Q: The target is a DUF3168 domain-containing protein, with this sequence: MMDAQQSLFTGLKMKIEALGLSVYDGGMPSEDEPYPFVYLADNTMRDMMVKGSGIGTVSQNIHVWQNDSKKRGTLSRIAAEVMEVCREFEEYGGTGYTLRSLSQKIISDNSTAEPLMHAIIEAEYYYS

The starting binder is: NDEEERREEVRRRVREKYESGFSEEELEALFRAADQWQAAGLSPDQVISAAESYAFPVKRSFRQ

Folding the sequences together gives this model.
């Protein structure tokens, strides 16, 4: 039985994987995983039942990691594709979603020996 | 005050999740990255999820 959180997570994962991207969602890190990769965080639900009949939101953070700062254009393209998946996402598993907000940040990371590029995408939906 | 409370909460959540699986050096790398992400304007939830996904790069970097 899927609830609104599980339906969003599963639906987005499937749609992002359909782009040809490797998607990870927890567990111990694998030292041999290739770049680029996408990480789907646990999503956050806020239920506003106090104000109405089941109005609430679910917020999903999506991370894209790329291992070559000179491939910034490639990361930007991948992030744009993921953003479009979020914009088009309206229903999965019997739950409907209406996009409330969508944001993206791209950050360089030089904290490790291998320079990385990191896109952070946050999608927030009303659910019903 | 609010910034320090937020920073401490993020550090607490990162440590709780990764303390048993990471060396002290690896944890320091996660904390440094988290500080940078907070300075870049990421929310506490964004910092935590970034740290979760950054675990792979950290482990790969410390593999000698």
């Amino acid at each position: 039985m899927m609830d609104a959180q599980q339906s969003l997570f599963t639906g987005l994962k499937m749609k992002i994987e359909a782009l040809g991207l490797s998607v990870y969602d927890g567990g111990m890190p694998s030292e041999d995983e290739p770049y680029p990769f996408v990480y789907l965080a646990d999503n956050t639900m806020r239920d506003m039942m106090v104000k109405g009949s089941g109005i609430g939101t679910v917020s999903q953070n999506i991370h894209v990691w790329q291992n070559d700062s000179k491939k910034r254009g490639t990361l930007s393209r991948i992030a744009a594709e993921v953003m479009e998946v979020c914009r088009e996402f309206e229903e999965y598993g019997g739950t409907g979603y209406t996009l409330r907000s969508l944001s993206q940040k791209i950050i360089s990371d030089n904290s490790t020996a291998e320079p990385l590029m990191h896109a952070i995408i946050e999608a927030e939906y009303y659910y019903s | 005050n609010d910034e320090e409370e937020r920073r401490e909460e993020v550090r607490r959540r990162v440590r709780e999740k990764y303390e048993s699986g990471f060396s002290e050096e690896e944890l320091e790398a996660l904390f440094r990255a988290a500080d940078q992400w907070q300075a870049a304007g990421l929310s506490p939830d964004q910092v935590i999820s970034a740290a979760e996904s950054y675990a792979f790069p950290v482990k790969r970097s410390f593999r000698q």

A: Nothing here is measured: every structure and every effect on binding is a model's prediction.

Q: Would F22L with P57T strengthen the binder's grip on the target?

A: No, the predicted grip is weaker than that of the starting design, our first reference. The binder's loop residue F22 only grazes target P29, while P57, in helix 3, rests against target F37 and L116. Threonine may suit that greasy patch less well, but the mutant has no reliable placement, and neither mutation can be singled out.

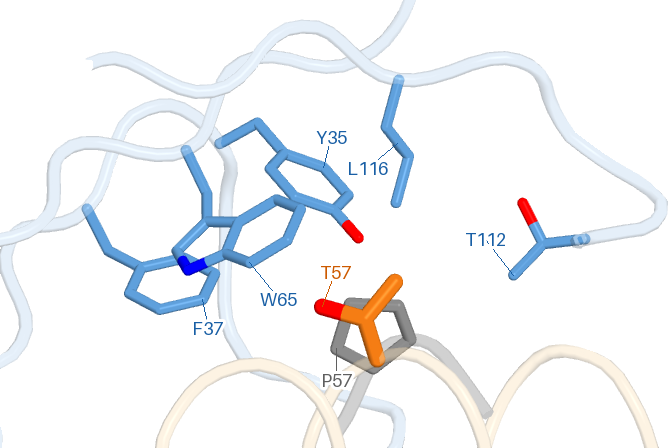
P57T near target F37, W65 and L116, with the old side chain gray, the new one orange and target residues blue. Here and below, any dashes link polar atoms that lie close in one sampled model; only those that persist from model to model count as bonds in the text.

Q: Does S53I with S61K tend to improve or spoil binding?

A: It spoils predicted binding badly. Both serines are in the binder's helix 3: S53 sits against target Y39 and hydrogen-bonds to W65, and S61 bonds to the backbone of target A113. The mutations trade small hydroxyl groups for bulkier side chains, which may explain why no convincing complex emerges.

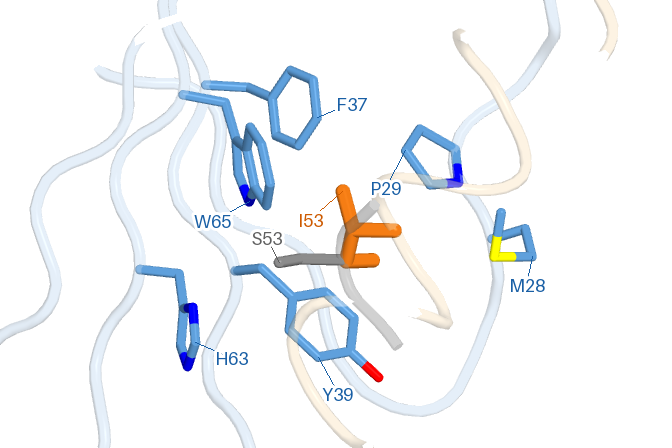
S53I with target Y39, H63 and W65.

Q: Would W37V with E52Q hurt the binder's grip?

A: No, the model expects it to improve. In helix 2, the binder's W37 lies on target W65, whereas the smaller valine meets target I120, a natural aliphatic partner. In helix 3, Q52 still leans on target Y39 but lacks the hydrogen bond E52 makes there. The credit cannot be divided, and both mutations enter the reference.

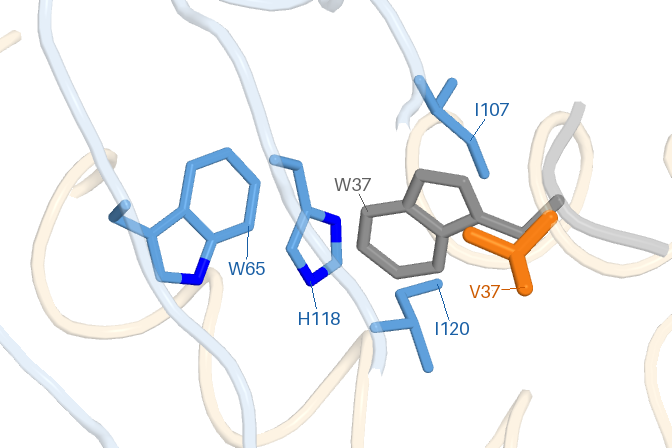
W37V with target W65, I107 and I120.

Q: What happens to binding if we go with Y54A and A55L?

A: It is predicted to get much weaker. In the binder's helix 3, Y54 lies against target W65 and hydrogen-bonds to D109, while A55 touches target P29. Alanine gives up the ring and its hydroxyl, and leucine adds bulk next door. Either could matter, and the model cannot place the mutant with confidence.

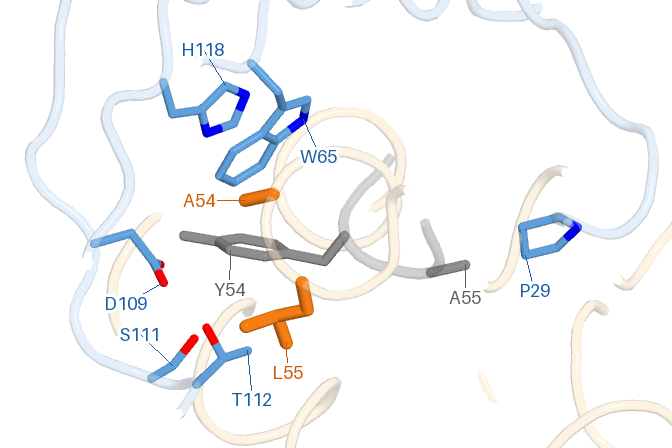
Y54A and A55L laid onto the earlier design's pose, with target P29, W65 and D109.

Q: Does the mutant with R32K and V37T bind more tightly than the reference?

A: No, computed binding is far weaker, and the arrangement becomes uncertain. Both sites are in the binder's helix 2, where R32 just brushes target S111 and V37 contacts target I120. Threonine has valine's shape but brings a hydroxyl to a nonpolar contact. That is a plausible cost, though R32K may contribute.

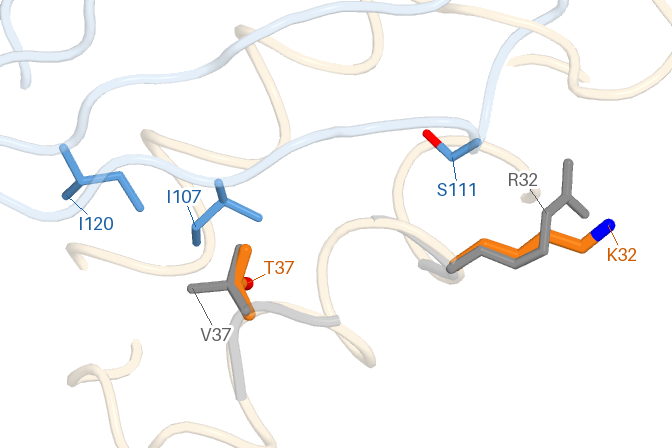
V37T and R32K laid onto the earlier design's pose, with target I107, S111 and I120.

Q: How does binding shift, if at all, with S49F and K59E?

A: The prediction shifts sharply downward. In the binder's helix 3, S49 hydrogen-bonds to target H63, and K59 rests on target P29. Phenylalanine cannot make that bond and needs much more room, while glutamate reverses the charge at 59. With no dependable complex to inspect, their roles stay unresolved.

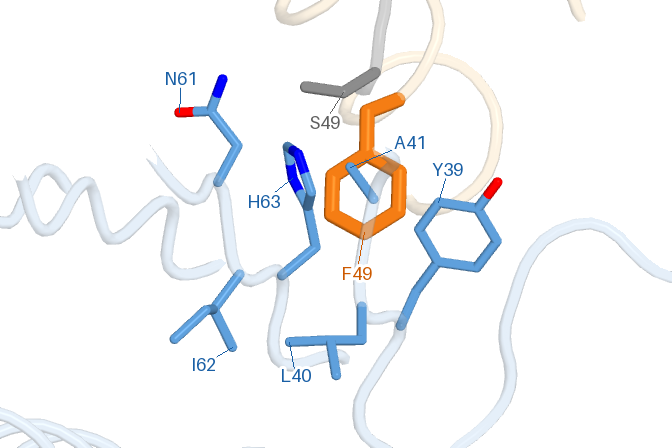
S49F laid onto the earlier design's pose, with target Y39, N61 and H63.

Q: Would S61W strengthen the grip?

A: No, it weakens the modelled grip. Tryptophan at this helix 3 site lies against target T112 and A113 but loses the serine's hydrogen bond to the A113 backbone. Elsewhere, binder S49 gains contact with target N61, and binder V37 leaves target I120. The larger surface apparently fails to repay these losses.

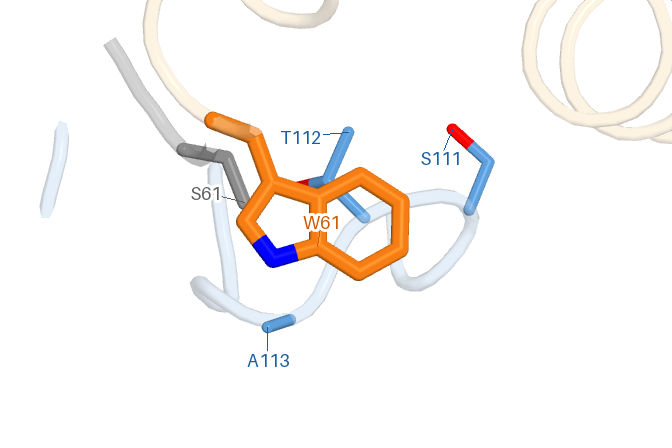
S61W with target S111, T112 and A113.

Q: Does L42Y with Q46N improve or spoil binding?

A: It is predicted to spoil it severely, leaving no trustworthy placement. The binder's loop residue L42 nestles against target K105 and I120, and Q46, in helix 3, reaches target E122. Tyrosine may be too large, or asparagine too short; the pair cannot tell us which.

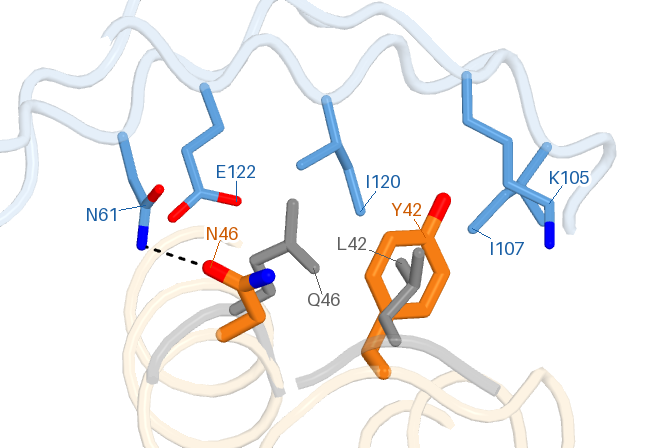
L42Y and Q46N with target K105, I120 and E122.

Q: Would A33S hurt the binder's grip?

A: No, predicted binding improves greatly. In helix 2, the binder's A33 hardly reaches target S111. Serine hydrogen-bonds to target D109 and adds a backbone bond with S111, which binder R32 and Y54 now engage too. Binder F56 loses target Y24 and Y39, and binder P57 loses W65. A small hydroxyl suits an aspartate and seems to secure this polar loop of the target. A33S joins the reference.

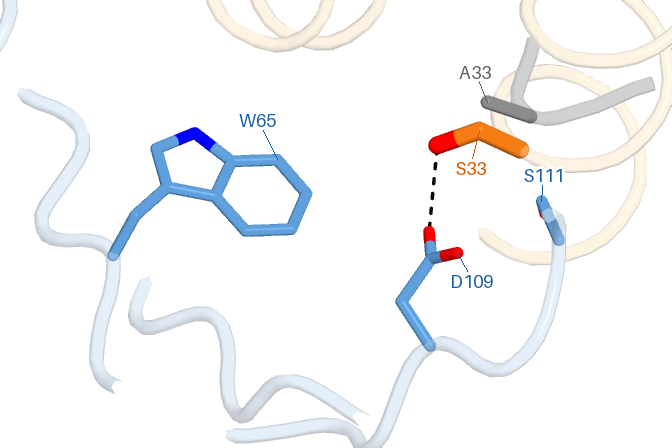
A33S with target W65, D109 and S111.

Q: What happens to binding with S53F and R63H?

A: It falls steeply in the prediction. In helix 3, the binder's S53 fits among target Y39, H63 and W65, and binder R63 forms a salt bridge with target E31. Histidine is shorter and mostly uncharged, and phenylalanine probably crowds the serine's niche. As with S53I, the placement is unreliable, but both mutants carry a second mutation.

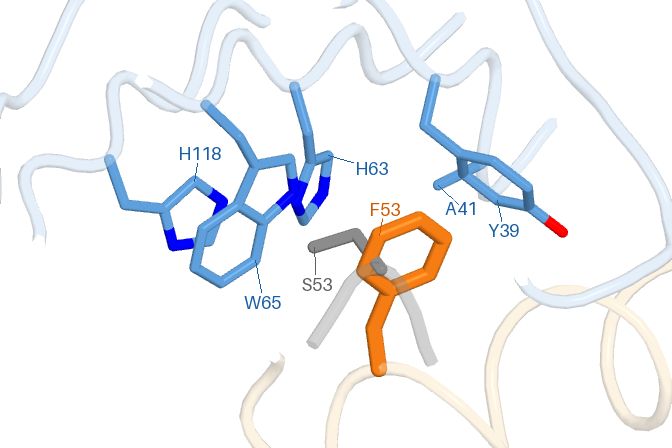
S53F with target Y39, H63 and W65.

Q: Does the mutant with Y54A and R63Q bind more tightly than the reference?

A: Yes, it is predicted to bind more tightly. Binder A54 keeps only the contact with target W65, giving up the tyrosine's hydrogen bonds to D109 and T112. Binder Q63 loses the salt bridge and finds no steady partner. Meanwhile, binder Q36 bonds to the backbone of target N110, V37 reaches target I107 and S49 meets target N61, though a few other contacts go, including the backbone bond from binder S33.

These exchanges do not clearly explain the gain, and both mutations are carried forward. Y54A's earlier poor showing may reflect its partner A55L, or the absence of S33 to bond with target D109.

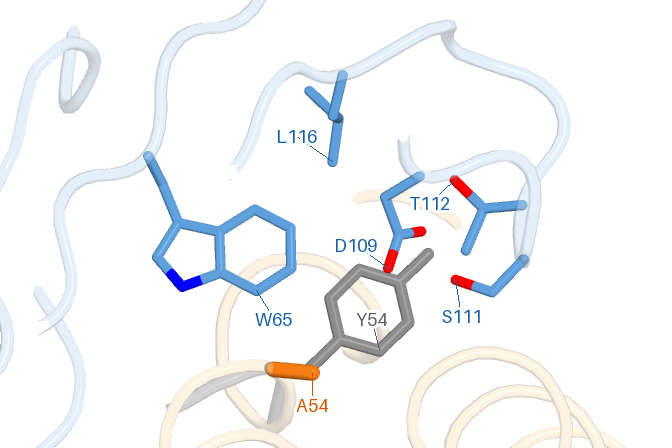
Y54A with target W65, D109 and T112.

Q: How does binding shift with F22R?

A: The computed shift is far downward, with no settled complex. The binder's loop residue F22 now rests on target M28. An aromatic ring suits methionine's nonpolar side chain, and a charged arginine probably makes a poor substitute, though it could also disturb the binder's own fold.

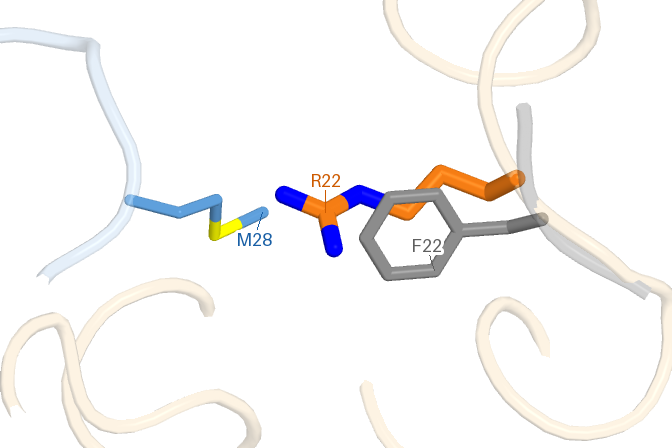
F22R laid onto the earlier design's pose, with target M28.

Q: Would Q36Y with F56V strengthen the grip?

A: No, the expected grip is much weaker. In helix 2, binder Q36 lies against target D109 and bonds to the N110 backbone. In helix 3, binder F56 spans target M28, P29, P34 and F37. A polar link and a broad nonpolar contact change together, and the model finds no clear way to seat the mutant.

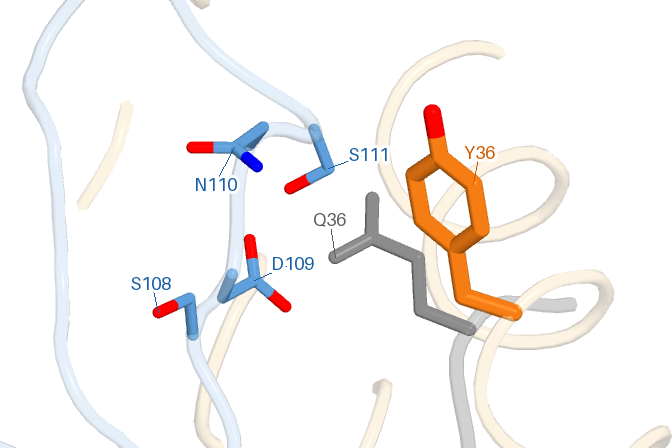
Q36Y laid onto the earlier design's pose, with target D109, N110 and S111.

Q: Does F56V alone improve or spoil binding?

A: It spoils predicted binding, though less than the pair does. Valine keeps target P29 and F37 and picks up Y24 and E33, but loses M28 and P34. Binder F22 and A55 gain contact with target P29, and binder L42 with target K105. Even so, the ring seems to fill this patch better.

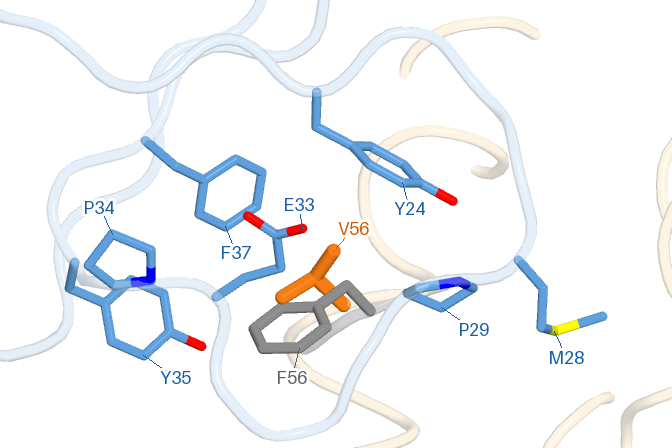
F56V with target M28, P29, P34 and F37.

Q: Would Q36Y with R60L hurt the grip?

A: Yes, it is predicted to weaken binding greatly, and the placement is doubtful. The binder's R60, in helix 3, lies along target P34 and Y35 and bonds to the D32 backbone. Leucine's side chain cannot make that bond, but Q36Y also removes the amide that reaches target N110, so R60L's share is unknown.

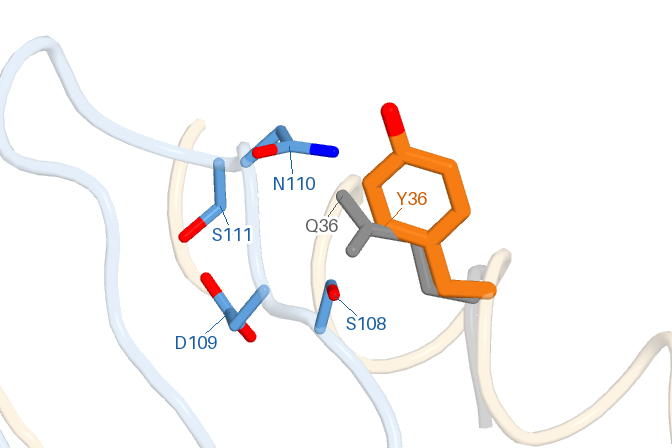
Q36Y laid onto the earlier design's pose, with target S108, D109 and N110.

Q: What happens to binding with R32M and A54L?

A: Modelled binding gets far weaker, with no credible arrangement. Methionine lacks the donor groups of binder R32, which bonds to the backbone of target S111. Leucine may fit awkwardly where binder A54 meets target W65, although the larger tyrosine is accommodated there in earlier references, so size alone is an incomplete explanation.

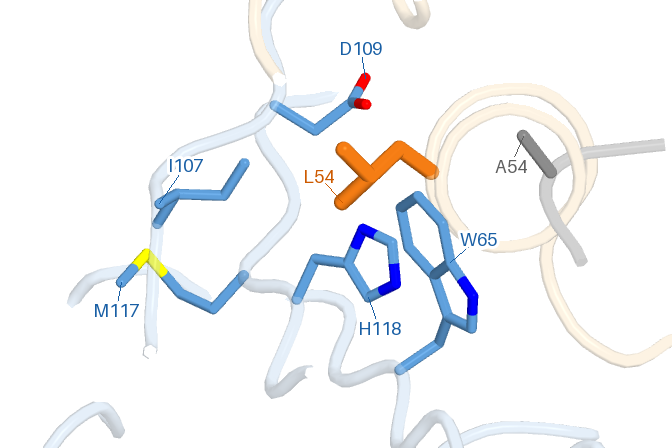
A54L laid onto the earlier design's pose, with target W65, I107 and D109.

Q: Does the R60P mutant bind more tightly than the reference?

A: No, predicted binding is much weaker, and the complex is poorly defined. Proline lacks arginine's reach along target P34 and Y35 and cannot donate a bond to the D32 backbone. It may also distort the binder's helix 3.

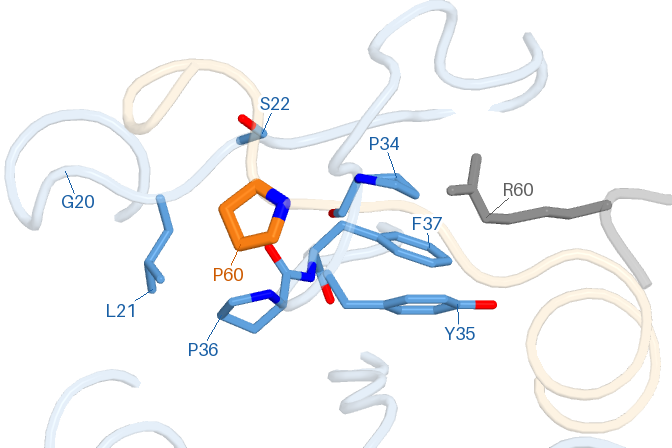
R60P laid onto the earlier design's pose, with target P34, Y35 and F37.

Q: How does binding shift with Q36Y alone?

A: The prediction drops sharply, again without a reliable placement. A rigid ring probably cannot reproduce the fit of the binder's glutamine against target D109 and the N110 backbone. This mutation alone could account for the poor results of both pairs containing it.

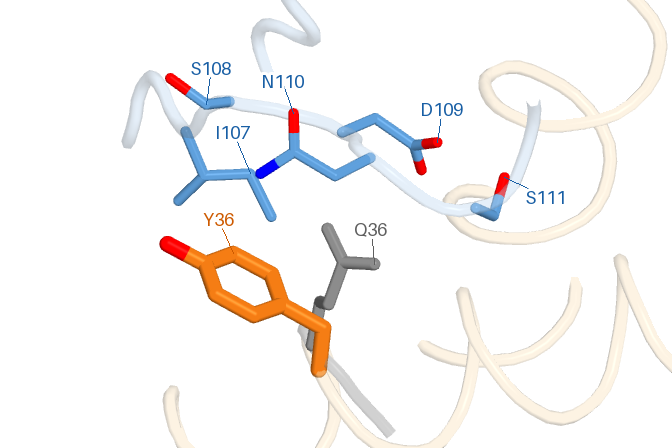
Q36Y laid onto the earlier design's pose, with target I107, D109 and N110.

Q: Which design is best overall?

A: The one carrying A33S, W37V, E52Q, Y54A and R63Q. Its predicted binding is far better than the starting design's, and its interface is confidently modelled. Its sequence is: NDEEERREEVRRRVREKYESGFSEEELEALFRSADQVQAAGLSPDQVISAAQSAAFPVKRSFQQ

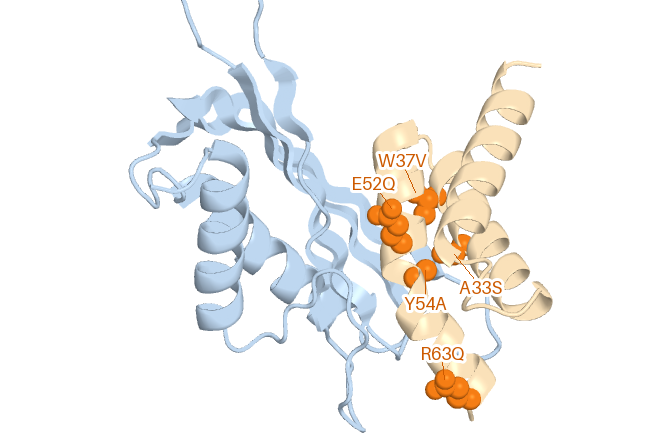
The final complex, with the target pale blue, the binder pale orange and side chains that differ from the start as orange spheres.

Q: What does this target want from a binder?

A: The predictions favor polar partners for the target's D109 to S111 stretch, supplied by binder R32, Q36 and S33, the last being the clearest single gain. On the target's strands, they favor aliphatic V37 and L42 against I120, and small S49, S53 and A54 around H63 and W65, with binder Q46 and Q52 meeting target E122 and Y39. Much of that evidence comes from paired mutations.

They also favor the binder's aromatic F22 and F56, along with P57, over the nonpolar surface formed by target M28, P29, F37 and L116. Binder R60 reaches the target's D32 backbone, and a small S61 sits beside target T112.

The clearest things to avoid are arginine at binder position 22, tyrosine at 36, valine at 56, proline at 60 and tryptophan at 61, with bulk at 49 or 53 also suspect. Not every polar contact needs saving: the predictions favor a design that gives up those of binder E52, Y54 and R63.